Mutating a minibinder against a bacterial DUF3630 protein

The target was a bacterial protein of the DUF3630 family: MNIYQVRLDKEAVSLAIRGDIDVDRFDDFAEPLAVALDCRVLERQWGADRHQWLLDFEGCRLWLNFEFYGDVAWLASDREEDLEVLEFLASLLKPLIREEQP

The starting design was a minibinder of 92 residues: SMTAEEYAGLSREEVIARLREFLERVDRLVEEISSEIADDQSYFTLQLHAFAARRAIRDGGGSVEELAALAAKIEALLEKLEAFLEEAQRRQ

Folding the sequences together gives this model.
Amino acid sequence: MNIYQVRLDKEAVSLAIRGDIDVDRFDDFAEPLAVALDCRVLERQWGADRHQWLLDFEGCRLWLNFEFYGDVAWLASDREEDLEVLEFLASLLKPLIREEQP
Amino acid sequence: SMTAEEYAGLSREEVIARLREFLERVDRLVEEISSEIADDQSYFTLQLHAFAARRAIRDGGGSVEELAALAAKIEALLEKLEAFLEEAQRRQ
């Protein structure tokens, strides 16, 4: 799992993660990410235009989304009080960011 | 270190007291850890569990079983990482 950019959107209560993501092998990105973040995977949905996984971080429910035409996944919550969870996760992921090869 | 089963005999208050002691050890470890040691997956996982424990204690959340599981995980990671840091310092 390679990550190149992490960006928090406070208004959307979402954390964007750009990395090496293959739409046909989304689990090759999402499973290691869930393990690294110590999340349980509760649901895995392969929709018409996106993947959506429901993750559980110590009782906090986060949706991992990936739209098929992009290279960005994002973790989102419906609850504003979960922003601090996303801020924390962002701070932990930033040291792992790799330089993208041209 | 205590297993989650050993923690099961404690009250919720006793588990929280143990967690608070462990969280102080986490704070000290974070201050001392180098970037090479900080790349260890155990250190990453410790920070995740510590964050979850602090949030649960603050919010009054988590069953005694859930808090006990966090306590056991944090204690095991602290023992591992503290031993790793001690060994690394000995080589200098």
């Amino acid at each position: 799992m390679n990550i190149y950019q992490v960006r928090l959107d406070k208004e959307a209560v979402s954390l964007a993660i750009r990395g090496d993501i293959d739409v046909d092998r989304f689990d090759d990105f999402a499973e290691p990410l869930a393990v690294a973040l110590d999340c349980r995977v509760l649901e895995r949905q392969w929709g018409a235009d996106r993947h959506q996984w429901l993750l559980d971080f110590e009782g906090c429910r986060l949706w991992l989304n990936f739209e098929f035409y992009g290279d960005v996944a994002w973790l989102a919550s419906d609850r504003e009080e979960d922003l601090e969870v996303l801020e924390f996760l962002a701070s932990l992921l930033k040291p792992l960011i790799r330089e993208e090869q041209p | 270190s205590m297993t989650a089963e050993e923690y099961a005999g404690l009250s919720r208050e006793e588990v929280i007291a143990r967690l608070r002691e462990f969280l102080e050890r986490v704070d000290r470890l974070v201050e001392e850890i180098s970037s090479e040691i900080a790349d260890d997956q155990s250190y990453f996982t410790l920070q995740l569990h510590a964050f979850a424990a602090r949030r649960a204690i603050r919010d009054g959340g988590g069953s005694v079983e859930e808090l006990a599981a966090l306590a056991a995980k944090i204690e095991a990671l602290l023992e591992k990482l503290e031993a790793f840091l001690e060994e690394a310092q000995r080589r200098q």

The site on the target was a hydrophobic patch formed by A36, L37, F57, V85, F88 and L92, bordered by the acidic D38, E58, D82 and E84. The binder addressed it with its third helix, resting F44, Q47, L48 and F51 on the patch while H49, A52, R55 and R58 met the acidic border.

All structures and outcomes here are computed predictions, not laboratory measurements. Each round was made from, and compared with, the best design up to that point, called the parent.

Round 1 made L48R, replacing a binder leucine that lay against the target's L37, F57 and L92. The binder ended up with worse predicted binding, and the mutation was dropped. No reliable pose emerged, but a likely problem was the cost of burying a charge among nonpolar side chains.

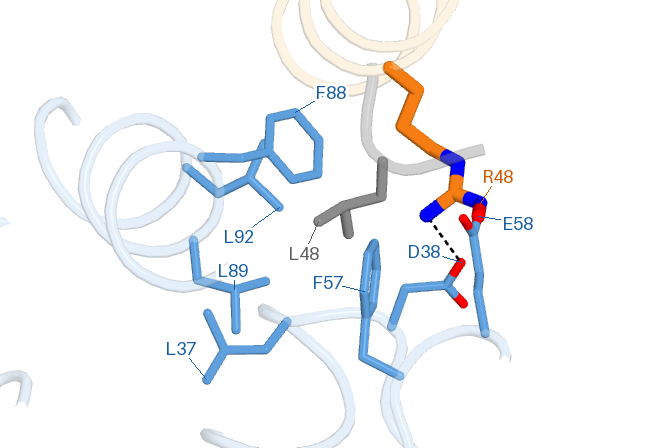
L48R is shown with the old side chain in gray, the new one in orange, and target residues, including L37, F57 and L92, in blue. Only one of the repeated predictions is pictured each time, with dashes for its possible hydrogen bonds; the text follows the consensus of the predictions, so the two can differ.

Round 2 tried F51V, one turn along the helix, where the phenylalanine touched the target's F57, E84, V85 and F88. Predicted binding deteriorated sharply, so F51 stayed. The variant could not be placed with confidence; presumably valine was too small to fill the space the ring had occupied.

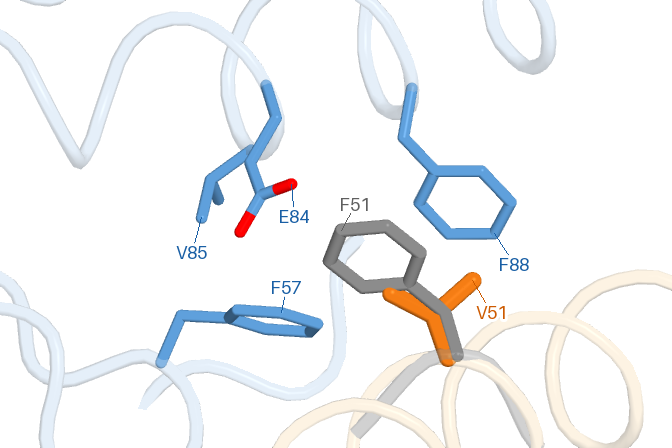
F51V is laid onto the parent's pose beside target residues F57, E84, V85 and F88.

Round 3 made A52M, at an alanine that sat against the target's E58. With this mutation, computed affinity fell steeply, and the parent was retained. The binding geometry was left uncertain, though a long side chain may simply not fit where the helix runs so close to the target.

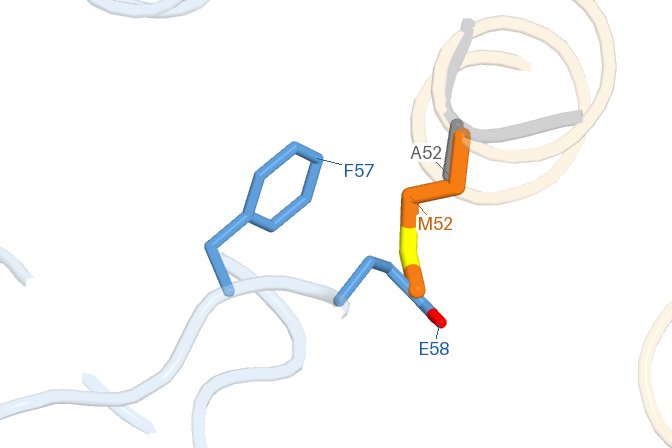
A52M is overlaid on the parent's pose near target residues F57 and E58.

Round 4 tested L19I in the binder's second helix, where the leucine had no lasting contact with the target. As a result, predicted affinity increased, and this variant became the parent. The isoleucine made no consistent contact either, so the interface did not explain the gain. A change in the binder's internal packing is one possibility.

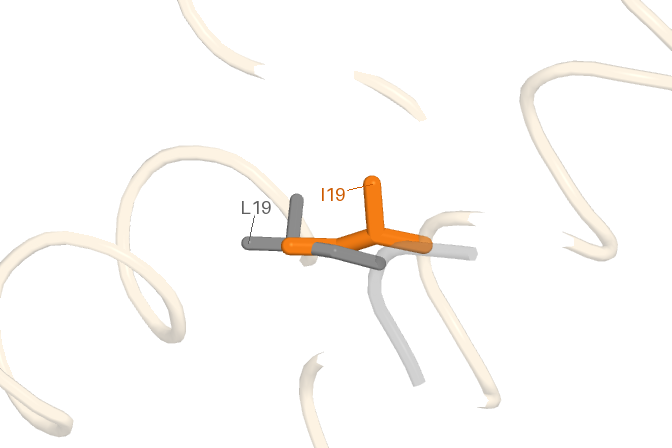
L19I is shown with no target residue near enough to draw.

Round 5 made L48I, at the leucine facing the target's L37, F57 and L92. With it in place, the binder was predicted to outbind the parent by a wide margin, and the mutation was carried forward. Isoleucine kept those partners and added the target's E58 and F88. Nearby, the binder's Q47 also reached F88, while its F44 and R55 lost touch with target residues L37 and V85, respectively. Isoleucine is the same size as leucine but branches nearer the backbone, which suggests that a better match of shape made the difference.

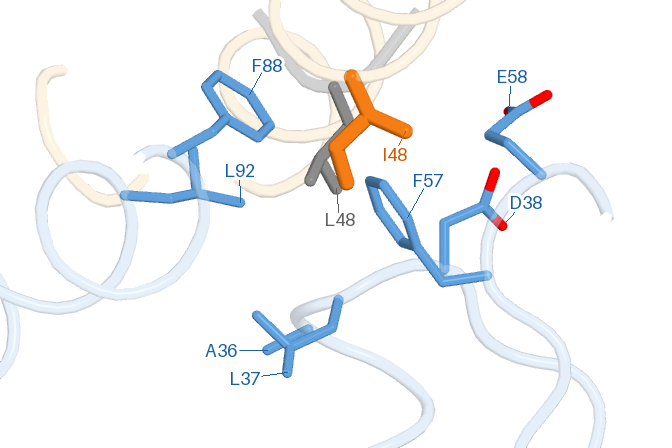
L48I is shown among target residues including L37, F57, E58, F88 and L92.

Round 6 tried D40L, at a loop aspartate just before the third helix that had no regular target partner. This probably left the binder holding the target less tightly, according to the prediction, and D40 stayed. The leucine only grazed the target's L96. Hydrogen bonds present in the parent, from binder Q41 to the target's A36 backbone and from binder H49 to its E58, disappeared, and binder R55 no longer sat near the target's R79. The mutation may have nudged the helix, giving up polar contacts for very little packing.

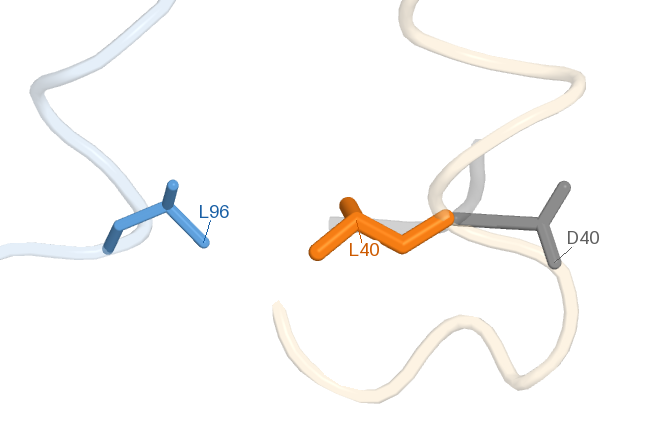
D40L is shown beside target residue L96.

Round 7 made R58K, at an arginine that formed a salt bridge with the target's E84. The binder ended up with about the same predicted binding, and the parent kept its arginine. Lysine preserved the bridge, and the binder's R55 regained contact with the target's V85. Either positive side chain seemed able to serve here.

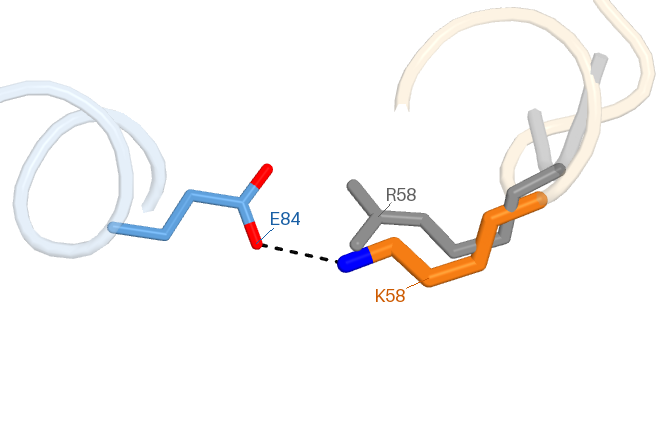
R58K is shown with target residue E84.

Round 8 combined I48K+F51Y+R55I. In the parent, I48 and F51 covered the patch around the target's F57 and F88. R55, though close to the target's like-charged R79, formed salt bridges with its D82 and E84 and a hydrogen bond to its E81 backbone. Modelled binding deteriorated greatly, and none of the mutations was kept. There was no dependable pose to inspect. A buried lysine, an added hydroxyl and the loss of salt bridges could each have hurt, but their effects could not be separated.

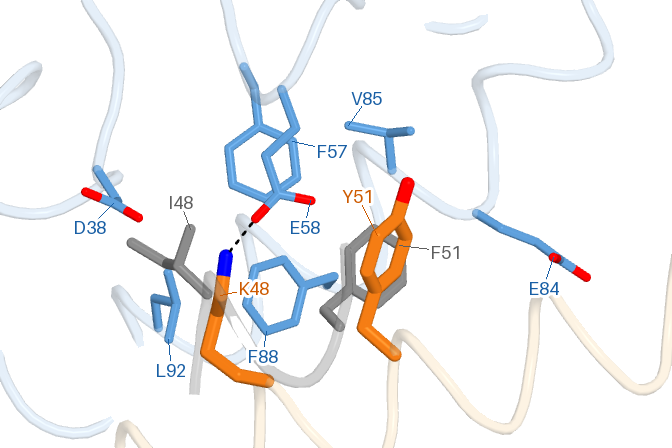
I48K and F51Y are shown with target residues including F57, E84, V85, F88 and L92.

Round 9 combined Q41F+F44V+R58A. Q41 had hydrogen-bonded to the target's backbone at V35 and A36, F44 had rested on its A36, L92 and L96, and R58 had paired with its E84. With these mutations, predicted affinity dropped a long way, and the parent stood. No trustworthy pose was found. Removing polar anchors from both ends of the helix while shrinking a hydrophobic residue may have been too much, though no single mutation could be blamed.

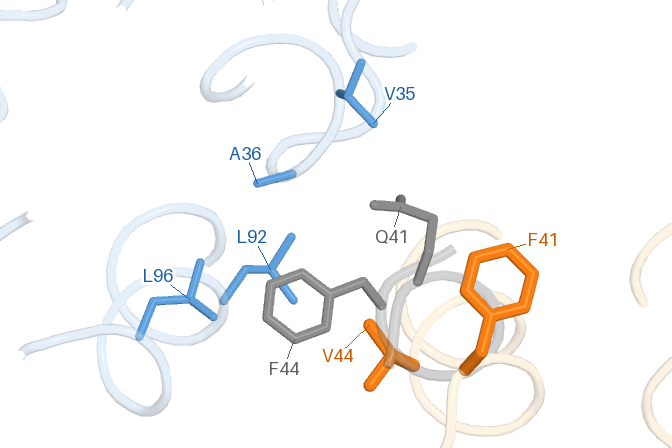
F44V and Q41F are shown with target residues V35, A36, L92 and L96.

Round 10 combined S34G+F44M+F84I. Of these binder residues only F44 consistently touched the target, at A36, L92 and L96; S34 lay in a loop and F84 in the fourth helix. As a result of the mutations, computed affinity increased, and all three passed into the parent. Methionine met the same target residues, while G34 and I84 stayed out of the interface. Its flexible chain may have settled more comfortably, or the other mutations may have helped the fold; the contacts did not say which.

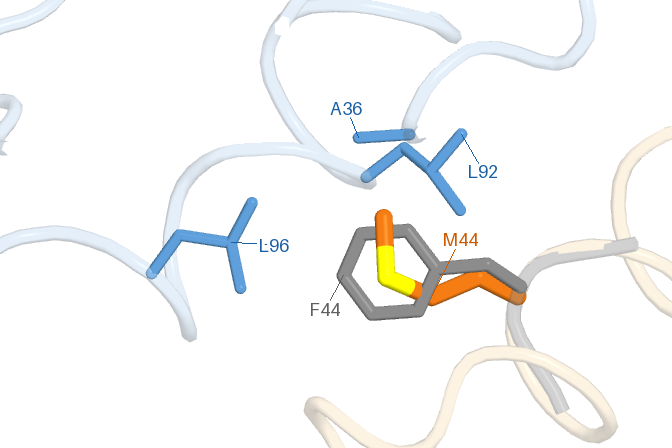
F44M is shown against target residues A36, L92 and L96.

Round 11 made Q47F, at a glutamine lying on the target's F88 and L92. With it in place, the binder was predicted to fall far short of the parent, so Q47 stayed. The variant had no clear binding geometry. Although those neighbors are hydrophobic, a rigid ring may not have fitted where the slender, polar-tipped glutamine did.

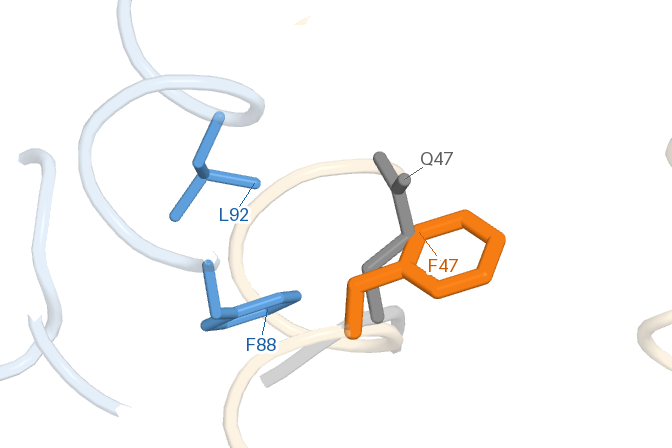
Q47F is laid onto the parent's pose next to target residues F88 and L92.

Round 12 tried A38F+Q47F+F51I. The binder's loop residue A38 touched the target's P95, Q47 its F88 and L92, and F51 its F57, E84, V85 and F88. The combination left the binder with a much looser predicted grip and was discarded. Its placement was unresolved. Q47F had been very damaging alone, as had an earlier loss of the F51 ring, so little could be inferred about A38F.

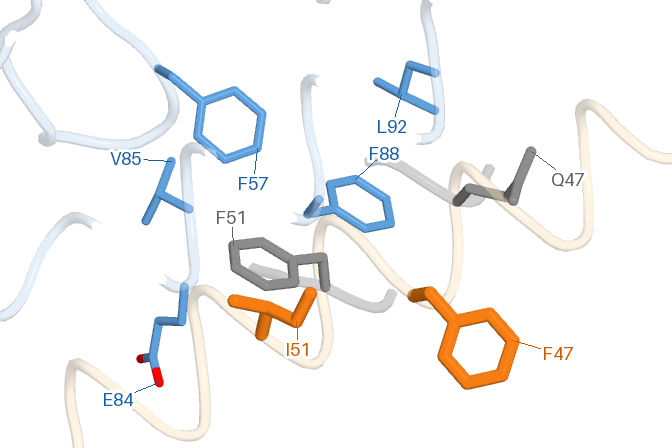
F51I and Q47F are shown with target residues F57, E84, V85, F88 and L92.

Round 13 made Q47I, again at the glutamine beside the target's F88 and L92. The binder ended up with far worse predicted binding, and the parent was unchanged. No pose could be assigned with confidence. Since aromatic and branched replacements both fared badly, the position may depend on glutamine's flexibility, its polar tip, or both.

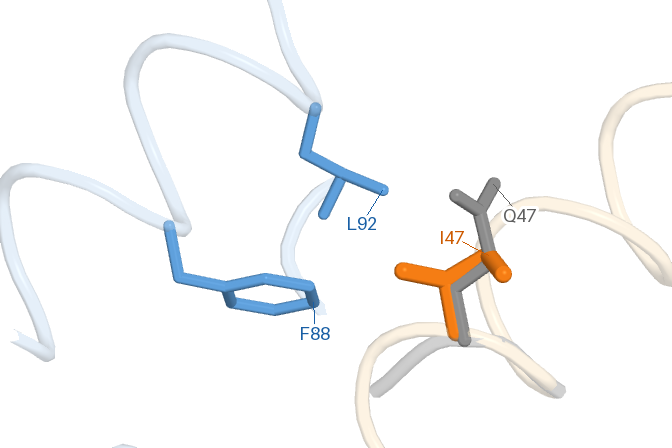
Q47I is overlaid on the parent's pose with target residues F88 and L92.

Round 14 combined G34S+E36D+A56M, changing two loop residues and an alanine in the third helix, none in sustained contact with the target. Predicted binding remained comparable, and the mutations were not adopted. The new residues also stayed clear of the interface. Restoring serine at 34 without an evident cost hinted that glycine had not driven the gain in round 10, although the accompanying mutations could have masked an effect.

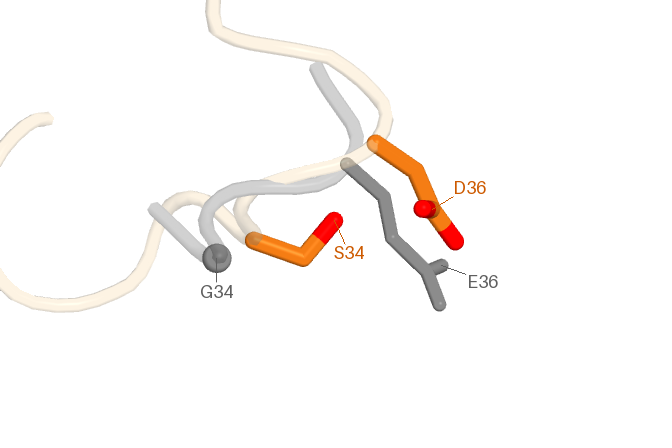
G34S and E36D are shown with no target residue close enough to include.

Round 15 made D39H, at a binder loop aspartate that brushed the target's P95 and L96. With this mutation, modelled affinity was preserved, and the parent kept D39. Histidine settled more fully against L96, but that extra contact at the edge of the site apparently counted for little.

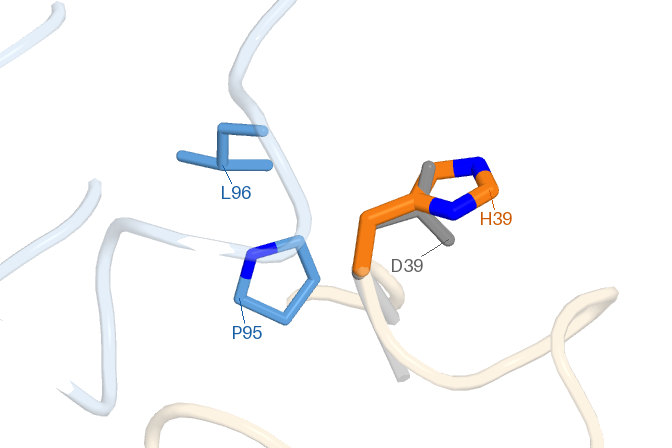
D39H is shown near target residues P95 and L96.

Round 16 tried A52R, at the alanine next to the target's E58. As a result, predicted affinity decreased greatly, and alanine stayed. The arginine did lie against E58 and formed salt bridges with both it and the target's D38. However, the binder's I48 and H49 lost their contacts with E58, and its R55 lost the bridge to the target's D82. Together with A52M, this suggested that a large residue here disrupts its neighbors even when its charge suits the target.

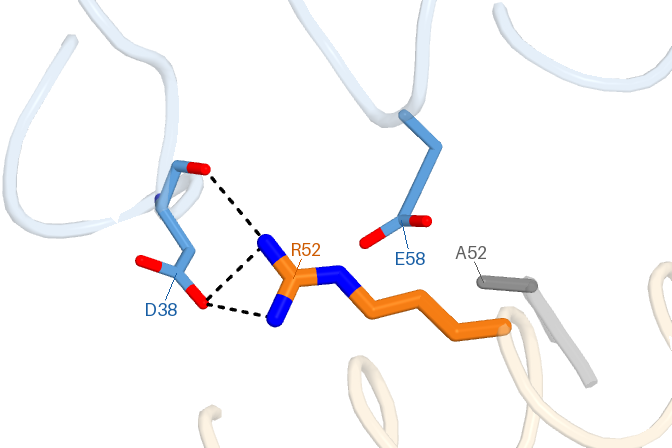
A52R is shown with target residues D38 and E58.

Round 17 made D39Y, returning to the aspartate that skimmed the target's P95 and L96. With it in place, the binder appeared to match the parent in predicted binding, and the mutation was not carried forward. Tyrosine made only the same glancing contacts. Like the histidine result, this pointed to a tolerant, peripheral position.

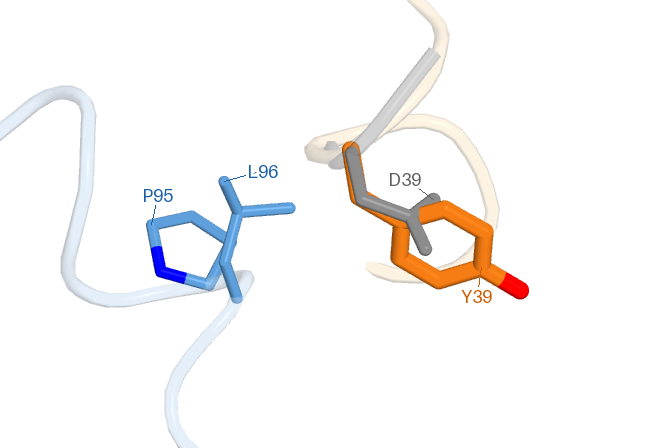
D39Y is shown beside target residues P95 and L96.

Round 18 tested I48V, at the isoleucine that now touched the target's L37, D38, F57, E58, F88 and L92. The shorter side chain was expected to leave the binder attached less tightly, so I48 stayed. Valine held on to D38, F57 and F88 but lost L37, E58 and L92, and the binder's Q41 lost its hydrogen bond to the target's A36 backbone. Valine branches as isoleucine does but has one carbon fewer, so reach probably mattered along with shape.

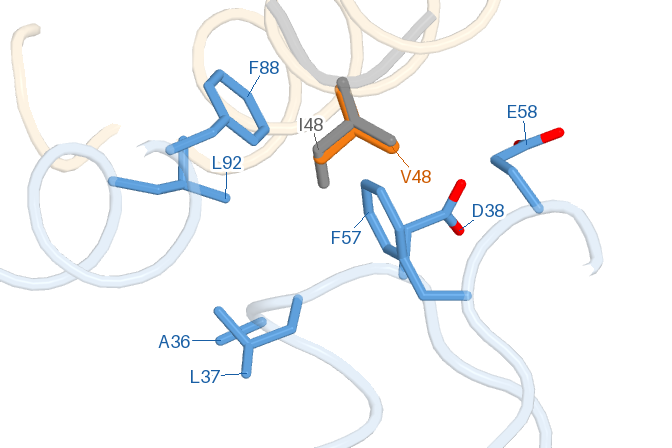
I48V is shown among target residues including L37, D38, F57, E58, F88 and L92.

The best design overall came from round 10 and carried L19I+S34G+F44M+L48I+F84I. It had a confidently modelled interface and was predicted to bind far better than the start. Its sequence was: SMTAEEYAGLSREEVIARIREFLERVDRLVEEIGSEIADDQSYMTLQIHAFAARRAIRDGGGSVEELAALAAKIEALLEKLEAILEEAQRRQ

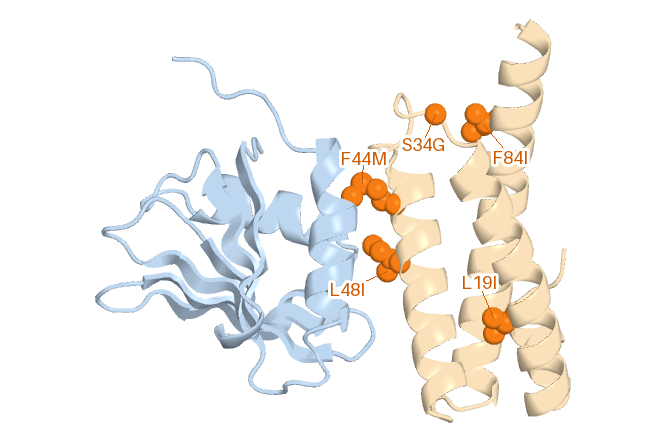
The final complex is shown with the target in pale blue, the binder in pale orange, and side chains that differ from the start as orange spheres.

For this target, the predictions favored a helix with closely fitted hydrophobic residues over the target's L37, F57, F88 and L92. Binder position 48 did best with isoleucine, ahead of leucine, valine and arginine, and position 51 did best with phenylalanine. Beside them, the preference was for glutamine at 47 and a small alanine at 52. Methionine at 44 covered the target's A36, L92 and L96, though its own contribution was never isolated. Away from the interface, isoleucine at 19 was favored over leucine.

Around that core, the favored design kept polar links: Q41 to the target's A36 backbone, H49 to its E58, R55 to its D82 and E84, and a positive residue at 58, where lysine did about as well as arginine, to its E84. Binder position 39 tolerated the substitutions tried. The predictions argued against a charge or a shorter side chain at 48, shrinking 51, hydrophobic replacements at 47, bulk at 52 and leucine in place of the loop aspartate at 40.